Binding an exposed patch on thiamine diphosphokinase

A patch of strands and loops poses a mixed chemical problem: a binder must cover nonpolar groups without depriving nearby charges and backbone groups of hydrogen-bond partners. Here the patch belonged to thiamine diphosphokinase from a Deltaproteobacteria bacterium, and the binder was a helical miniprotein of 66 residues. All structures and effects on binding were computed, not measured.

Target sequence: MFIPRMFLIVSGGYPPDADFLAHKARDARMIIAADRGARYCLEAGVTPHLLVGDMDSLSPHELHEISGTGIEVIRFSPEKDATDTHIALDEAIKRGANAIEIIAATGSRFDHALANVHLLYRAYLAGIPARIVDQCQEIVLLAGTESFEDREGATVSLLPLTAQVEEITLKGFSYELSGARMEIGNPYGVSNVITARKATVTIGKGILVAVLVTGEDS

Starting binder: MSELEKVFDFYFSFPGSFFLLNRNEEGEFSPTLKELVEVYGKEEVKRVLKKYFPDNPQLKDILKKI

Co-folded model of the target and the binder:
Amino acid sequence: MFIPRMFLIVSGGYPPDADFLAHKARDARMIIAADRGARYCLEAGVTPHLLVGDMDSLSPHELHEISGTGIEVIRFSPEKDATDTHIALDEAIKRGANAIEIIAATGSRFDHALANVHLLYRAYLAGIPARIVDQCQEIVLLAGTESFEDREGATVSLLPLTAQVEEITLKGFSYELSGARMEIGNPYGVSNVITARKATVTIGKGILVAVLVTGEDS
Amino acid sequence: MSELEKVFDFYFSFPGSFFLLNRNEEGEFSPTLKELVEVYGKEEVKRVLKKYFPDNPQLKDILKKI
């Protein structure tokens, strides 16, 4: 019998609401905390299965709490080129994830947020769907044909991840496209709006980053 | 609802799951789709693909190559 293996990565960006984290954790086959993500899990009453990074960001009380739980810890050399979230993603792939959600991946340092968007491409190369999610947005990569359902009124920004994106057709958006092209340096796809119950994106070549606003104005 | 349909409902609740039907440079399907075919067989997978991707312009080619 096939069982979906959705892995949740809790990164170290802006702290998520405890209820949001707890809700996401409920459906996860495995929970991997990267760096500060371990603290966010503990604050939400969630026990991660795996911790990645050094443990210097945790208090002695938090370290004691972890040591009593049987949580697996992966430490890495501080001289490593990969971020904690990158290592967490590679562990998720290695351990057989077939879907990945990354939370707490934005809203702090921009360089980390940008790198986390690039990690979606790393998951794409592995053939594993992944998304970055928080309370007010979702970030995914789009290639080929994809749809958004039951999202009328949502703002969606579409930006090239590859240098060129070709043969773009948007249906069910305020600003529709037919056979269009986008390229890095020309961010004309910002702040489109879904207008149909099923909105469709078709891409002949290349990859878009989609940022879907899912929550409140902030 | 079949077991495979529940699996597809999971993936459609996860926007950006386009990779399920992607093929690499050698024309190979994703590891997940290969696993589904192995577990449920070609005919059940084809049935569910038709239900979930009726408007995919490559659907006929995909069904032929499964």

At the start, the binder's V7, T32, E35, L36 and Y40 gathered around target F2, and E35 formed a salt bridge with target R5. On binder helix 1, F10, Y11 and F14 reached target N98, A99, P129 and R131. Helix 2 offered backbone hydrogen bonds to target E146 and nonpolar contacts through F18 and F19. Each candidate was made from the best design so far, called the incumbent, and its changes were carried forward only if it took over that role.

The first candidate, F10Y with N22F, left the predicted stability of the complex about unchanged. In a shifted pose, binder residue 10 left target P4, M6 and A99, and binder Y11 lost its hydrogen bonds to target N98. Loop residue 22, which had grazed target Y124, found no lasting partner. New contacts, including a hydrogen bond from binder N56 to the backbone of target T145, may have compensated.

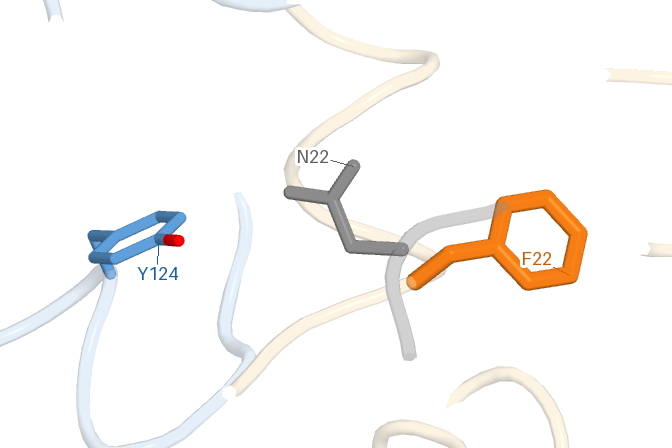
N22F near target Y124, with the old side chain gray, the new one orange and the target blue. Each close-up shows one of several predicted models, with close polar atoms joined by dashes; the description keeps to bonds found in a majority of the models.

The candidate with F18Y and E35H was predicted to associate less readily than the incumbent. Binder F18 had rested against target Y124, L141, L142 and A143, a largely nonpolar setting for a new hydroxyl, while histidine could not reproduce the salt bridge to target R5. No reliable pose emerged, so both explanations remained conjecture.

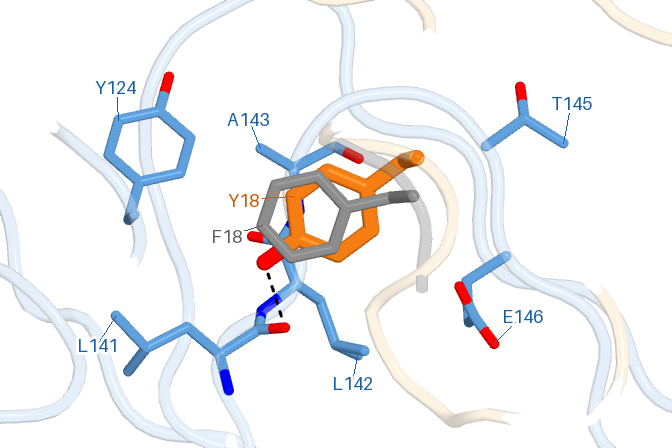
F18Y with target Y124, L141, L142, A143 and E146.

As a result of F14L and P31Q, predicted affinity decreased. Binder F14 had lain against target E101, P129 and R131, whereas P31, in helix 3, had only brushed target A126. Losing the broad aromatic face seemed the likelier cost, but the candidate could not be placed with confidence.

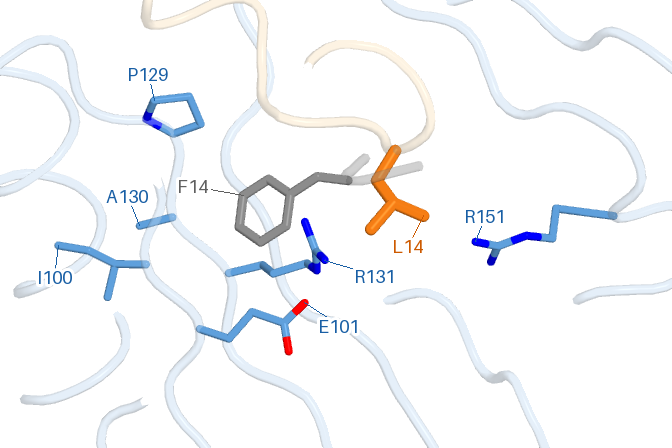
F14L with target E101, P129 and R131.

With N22T and T32I in place, the binder was expected to bind far better. In helix 3, threonine had touched target F2; isoleucine instead settled against target N98 and P129. It kept the branched shape while replacing a hydroxyl with hydrocarbon, plausibly suiting the proline ring. The backbone of binder F14 also gained a hydrogen bond to target R131. Binder T22 made no persistent contact, although the pairing left its contribution unknown. This candidate became the incumbent, carrying both changes forward.

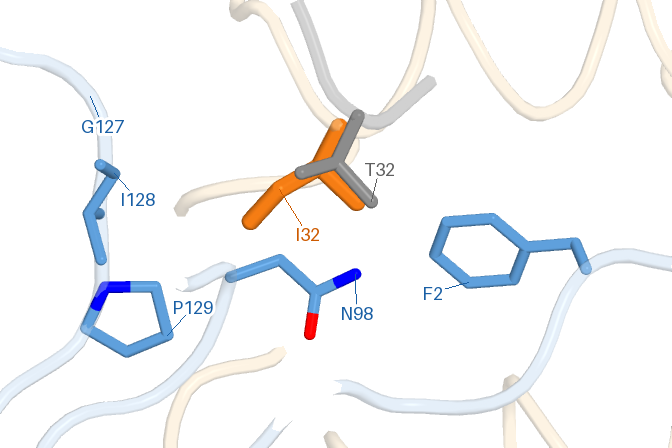
T32I with target F2, N98 and P129.

Carrying F14L and Y40M, the modelled complex appeared far less stable than the incumbent. Binder F14 had by now spread across target M6, A99, P129, A130 and R131, and Y40 in helix 3 had hydrogen-bonded to the backbone of target F2. Leucine offered less surface and methionine lacked the hydroxyl, but there was no trustworthy pose to show which mattered.

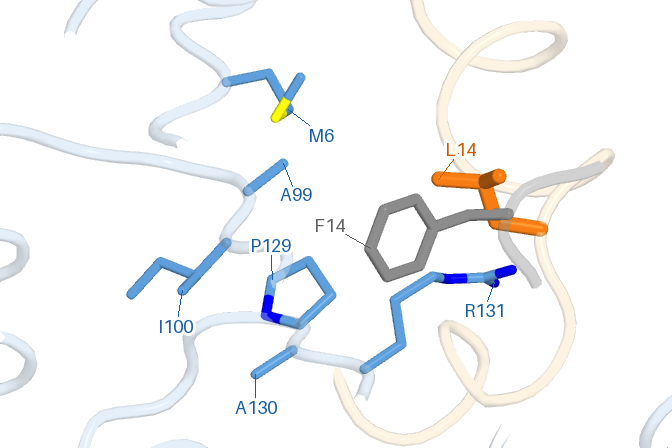
F14L with target M6, A99, P129, A130 and R131.

With E3A and F18A, the binder underperformed the incumbent in predicted binding. Binder E3 lost only a glancing contact with target M1. A18 kept the backbone hydrogen bond to target E146 but gave up the ring's contacts with target Y124, A143 and G144. Binder F14 also lost much of its packing, so the cost may have extended beyond the changed positions.

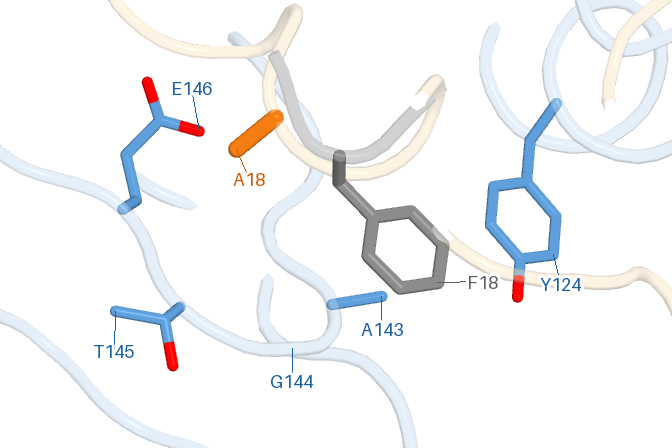
F18A with target Y124, A143, G144 and E146.

V7P with P31G was predicted to destabilize the complex greatly. Binder V7 had touched target F2 and P4, and P31 had met target G127. No dependable pose was found. Proline interrupts a helix's hydrogen bonding and glycine adds flexibility, so the changes may have unsettled helices 1 and 3.

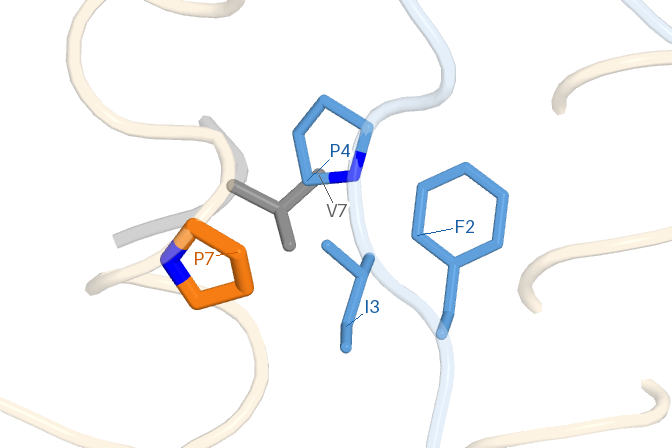
V7P laid onto the incumbent's pose, beside target F2, I3 and P4.

The candidate bearing Y11F and E35R was computed to associate far less readily. Binder residue 11 lost its hydrogen bonds to the side chain and backbone of target N98. R35 still touched target F2, but put a positive charge where glutamate had paired with target R5. The pose shifted and binder S17 let go of target E146, suggesting that these polar links had helped set the binder's orientation.

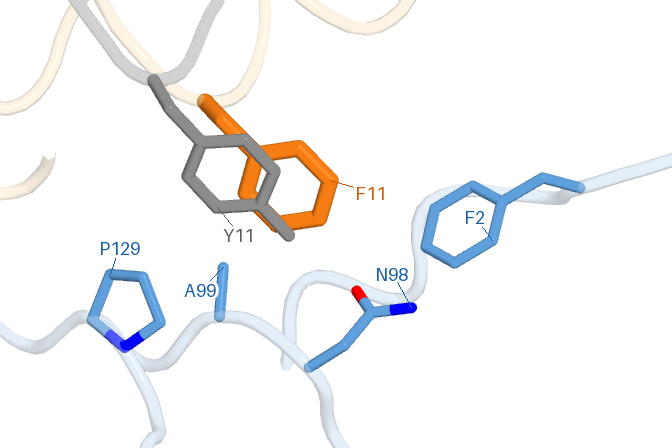
Y11F with target F2, N98, A99 and P129.

Following E35R and L36I, predicted affinity fell sharply. Both helix 3 positions still met target F2, but again the salt bridge vanished and the pose moved. The repetition pointed toward the charge reversal, without clearing the differently branched isoleucine.

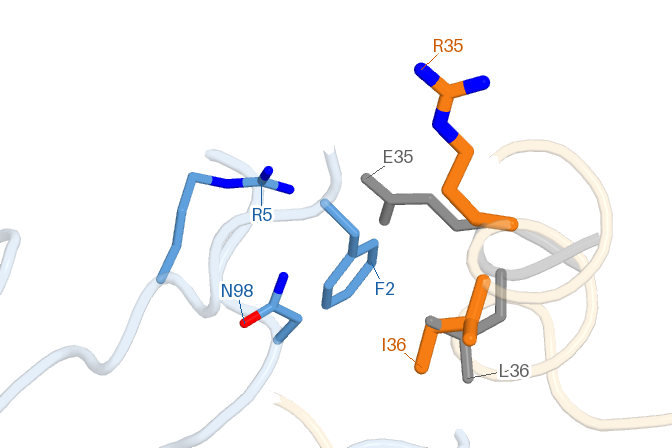
E35R and L36I with target F2, R5 and N98.

Given F14L and F18N, the binder was expected to bind worse. L14 merely skimmed target R131, where phenylalanine had covered a broad patch. Binder N18 preserved the backbone hydrogen bond to target E146 but left target Y124 and A143. Reduced nonpolar coverage was a plausible cause, and every candidate containing L14 had fallen behind.

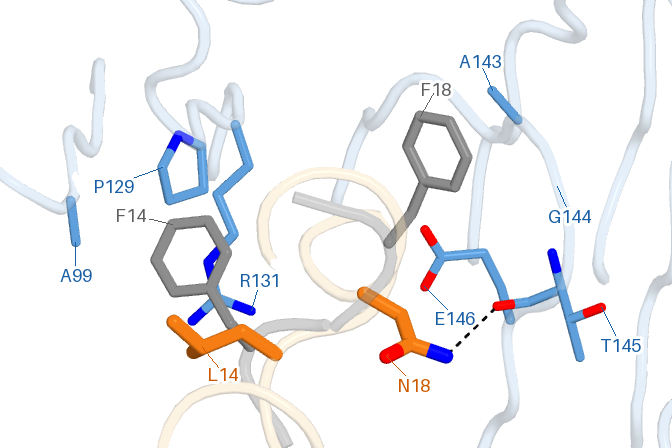
F14L and F18N with target P129, R131, A143 and E146.

With F14W and V39L, the modelled complex looked much less stable. Tryptophan reached target I100 and E101 but left M6 and A130, while binder residue 39, in helix 3, lost target M1. Binder F18 also parted from target Y124, and F19 and P31 from target G127. The larger ring may have displaced its neighbours, though its effect was not isolated.

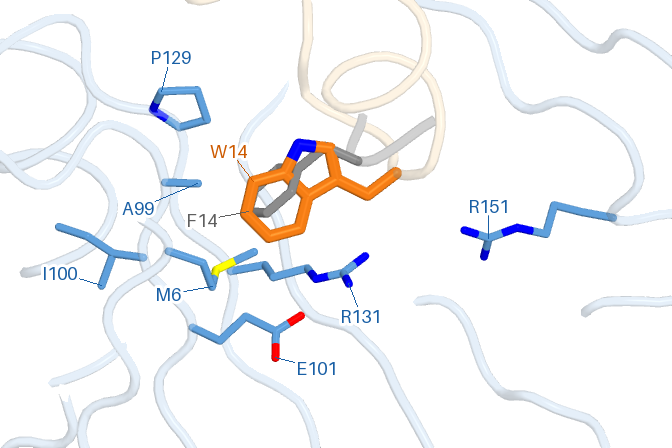
F14W with target M6, A99, I100, E101 and R131.

Y11F with G16V trailed the incumbent in predicted binding. Binder F11 lay against target F2, P4, N98 and A99 but made no hydrogen bond to N98. Valine, replacing a glycine at the start of helix 2, leaned on target P129. The added nonpolar contact apparently did not repay the lost hydrogen bonding, or the helix start was less comfortable without glycine.

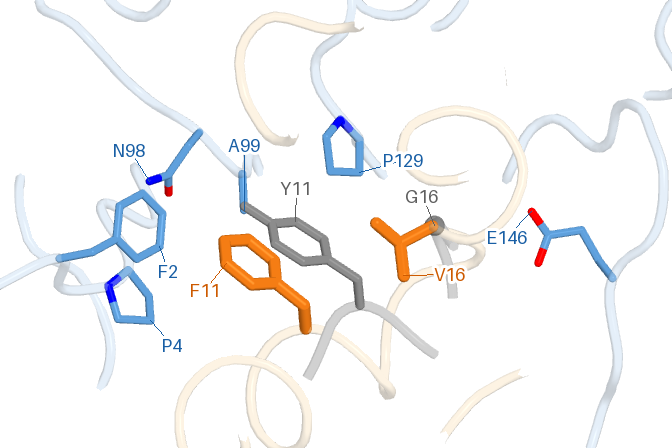
Y11F and G16V with target F2, N98, P129 and E146.

F10I and E35W strongly destabilized the predicted complex, and no convincing pose remained. Isoleucine replaced the ring that had covered target P4, M6 and A99, and tryptophan removed the charge facing target R5. Either could have loosened the hold on the target's amino-terminal region.

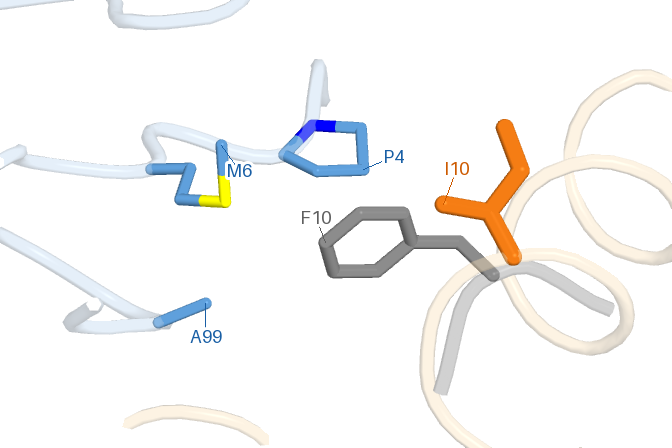
F10I laid onto the incumbent's pose, beside target P4, M6 and A99.

The F10Y and G16D candidate was predicted to associate much less readily. Binder Y10 kept target P4 and A99 but lost M6. D16 pressed against target E146, which glycine had scarcely touched, and binder S17 lost a hydrogen bond to that glutamate. Since F10Y had been tolerated earlier, albeit in another background, repulsion between carboxylates was the stronger suspect.

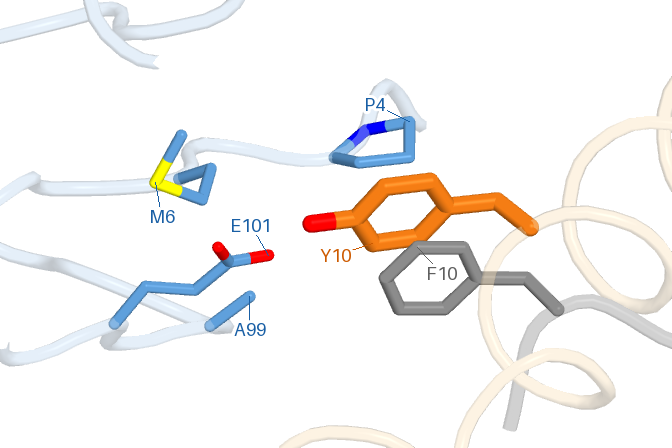
F10Y with target P4, M6, A99 and E101.

As a result of P15N and T22H, predicted affinity increased. Both lay in binder loops. Asparagine retained proline's contacts with target E146 and F148 and added a hydrogen bond to the backbone of target S147, something proline's side chain cannot do. Histidine reached target Y124, where threonine had made no lasting contact. Either addition could have outweighed the lost hydrogen bond between the backbone of binder F14 and target R131. This became the incumbent, carrying N15, H22 and I32.

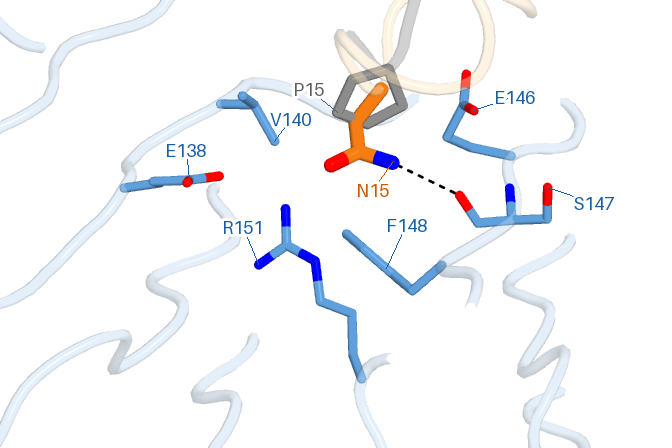
P15N with target E146, S147 and F148.

With F19A and N56Y in place, the binder was expected to bind about as well as the incumbent. In helix 2, alanine kept target P129 but surrendered Y124, G127 and I128. Binder loop residue 56 traded a faint contact with target T145 for one with G144. A new hydrogen bond from binder S17 to the backbone of target T145 may have offset the missing ring. Neither change was kept.

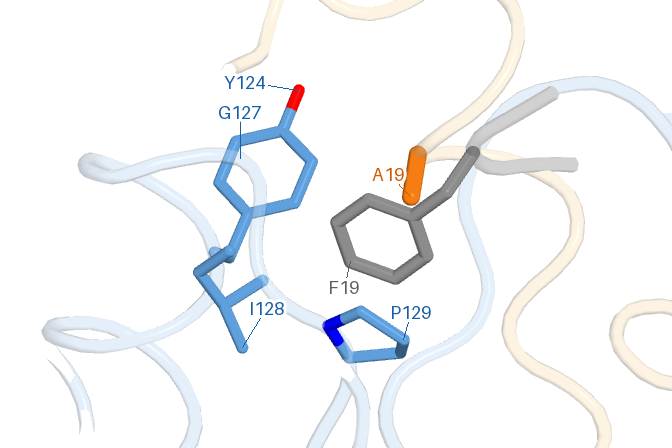
F19A with target Y124, G127, I128 and P129.

Carrying S13T and F14E, the computed complex appeared far less stable. Binder residue 13 stayed peripheral. E14 hydrogen-bonded to target R131 through its backbone but formed no salt bridge, and the ring's packing disappeared. Binder F10 also lost target P4, M6 and A99, suggesting that a charge on this largely nonpolar patch disturbed the seating of helix 1.

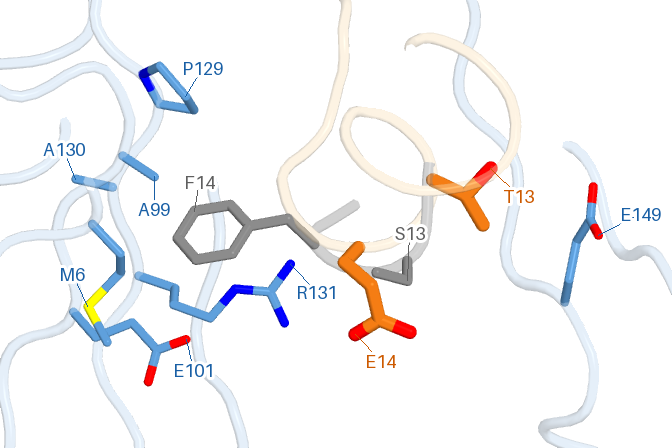
F14E and S13T with target A99, P129, R131 and E149.

With F18A and I62V, the binder roughly matched the incumbent in predicted binding and did not replace it. A18 lost target Y124, L141, L142 and A143 but kept its backbone hydrogen bond to target E146. Binder residue 62, in helix 5, had no regular target contact before or after. F18A had fared worse alongside E3A; perhaps N15 and H22 now supported this region, but the contacts did not settle the difference.

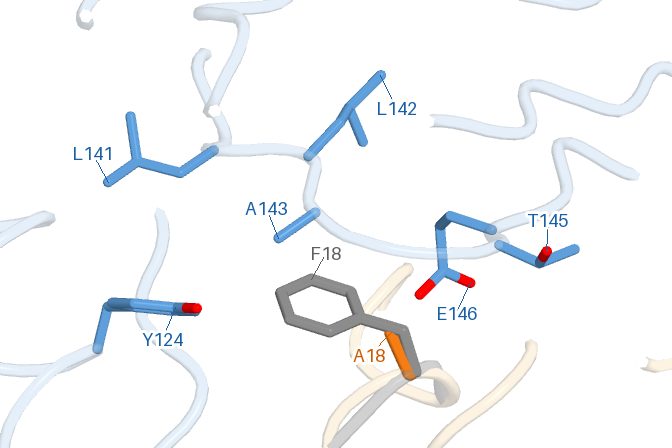
F18A with target Y124, L141, L142, A143 and E146.

The best design overall came from the P15N and T22H candidate. It differed from the start by P15N, N22H and T32I, and was predicted to bind far better, with a confidently modelled interface.

Final binder: MSELEKVFDFYFSFNGSFFLLHRNEEGEFSPILKELVEVYGKEEVKRVLKKYFPDNPQLKDILKKI

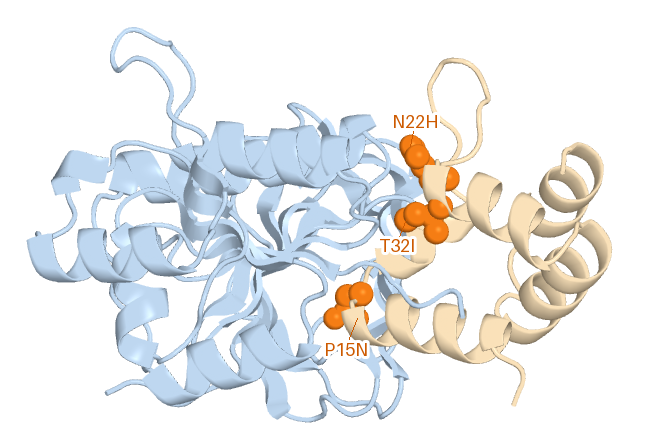
The final complex, with the target pale blue, the binder pale orange and side chains that differ from the start as orange spheres.

Because changes came in pairs, the preferences at individual positions remained inferences. The predictions favored an aromatic face on binder helix 1: F10 over target P4, M6 and A99, Y11 hydrogen-bonding to target N98, and especially phenylalanine at 14, over target A99, P129 and R131. On helix 3 they favored nonpolar I32 against target P129, acidic E35 beside target R5, and L36, V39 and Y40 around target F2. In the loops they favored a hydrogen-bonding asparagine at 15 and a histidine at 22 that reached target Y124. Helix 2 held target E146 through its backbone, and in the best design either of its rings, F18 or F19, appeared dispensable.

The predictions disfavored smaller, larger or charged replacements for binder F14, removal of the Y11 hydroxyl, loss of the negative charge at 35, valine or aspartate at 16, and proline within helix 1. Overall they favored closely fitted nonpolar contact that left the surrounding polar groups with suitable partners.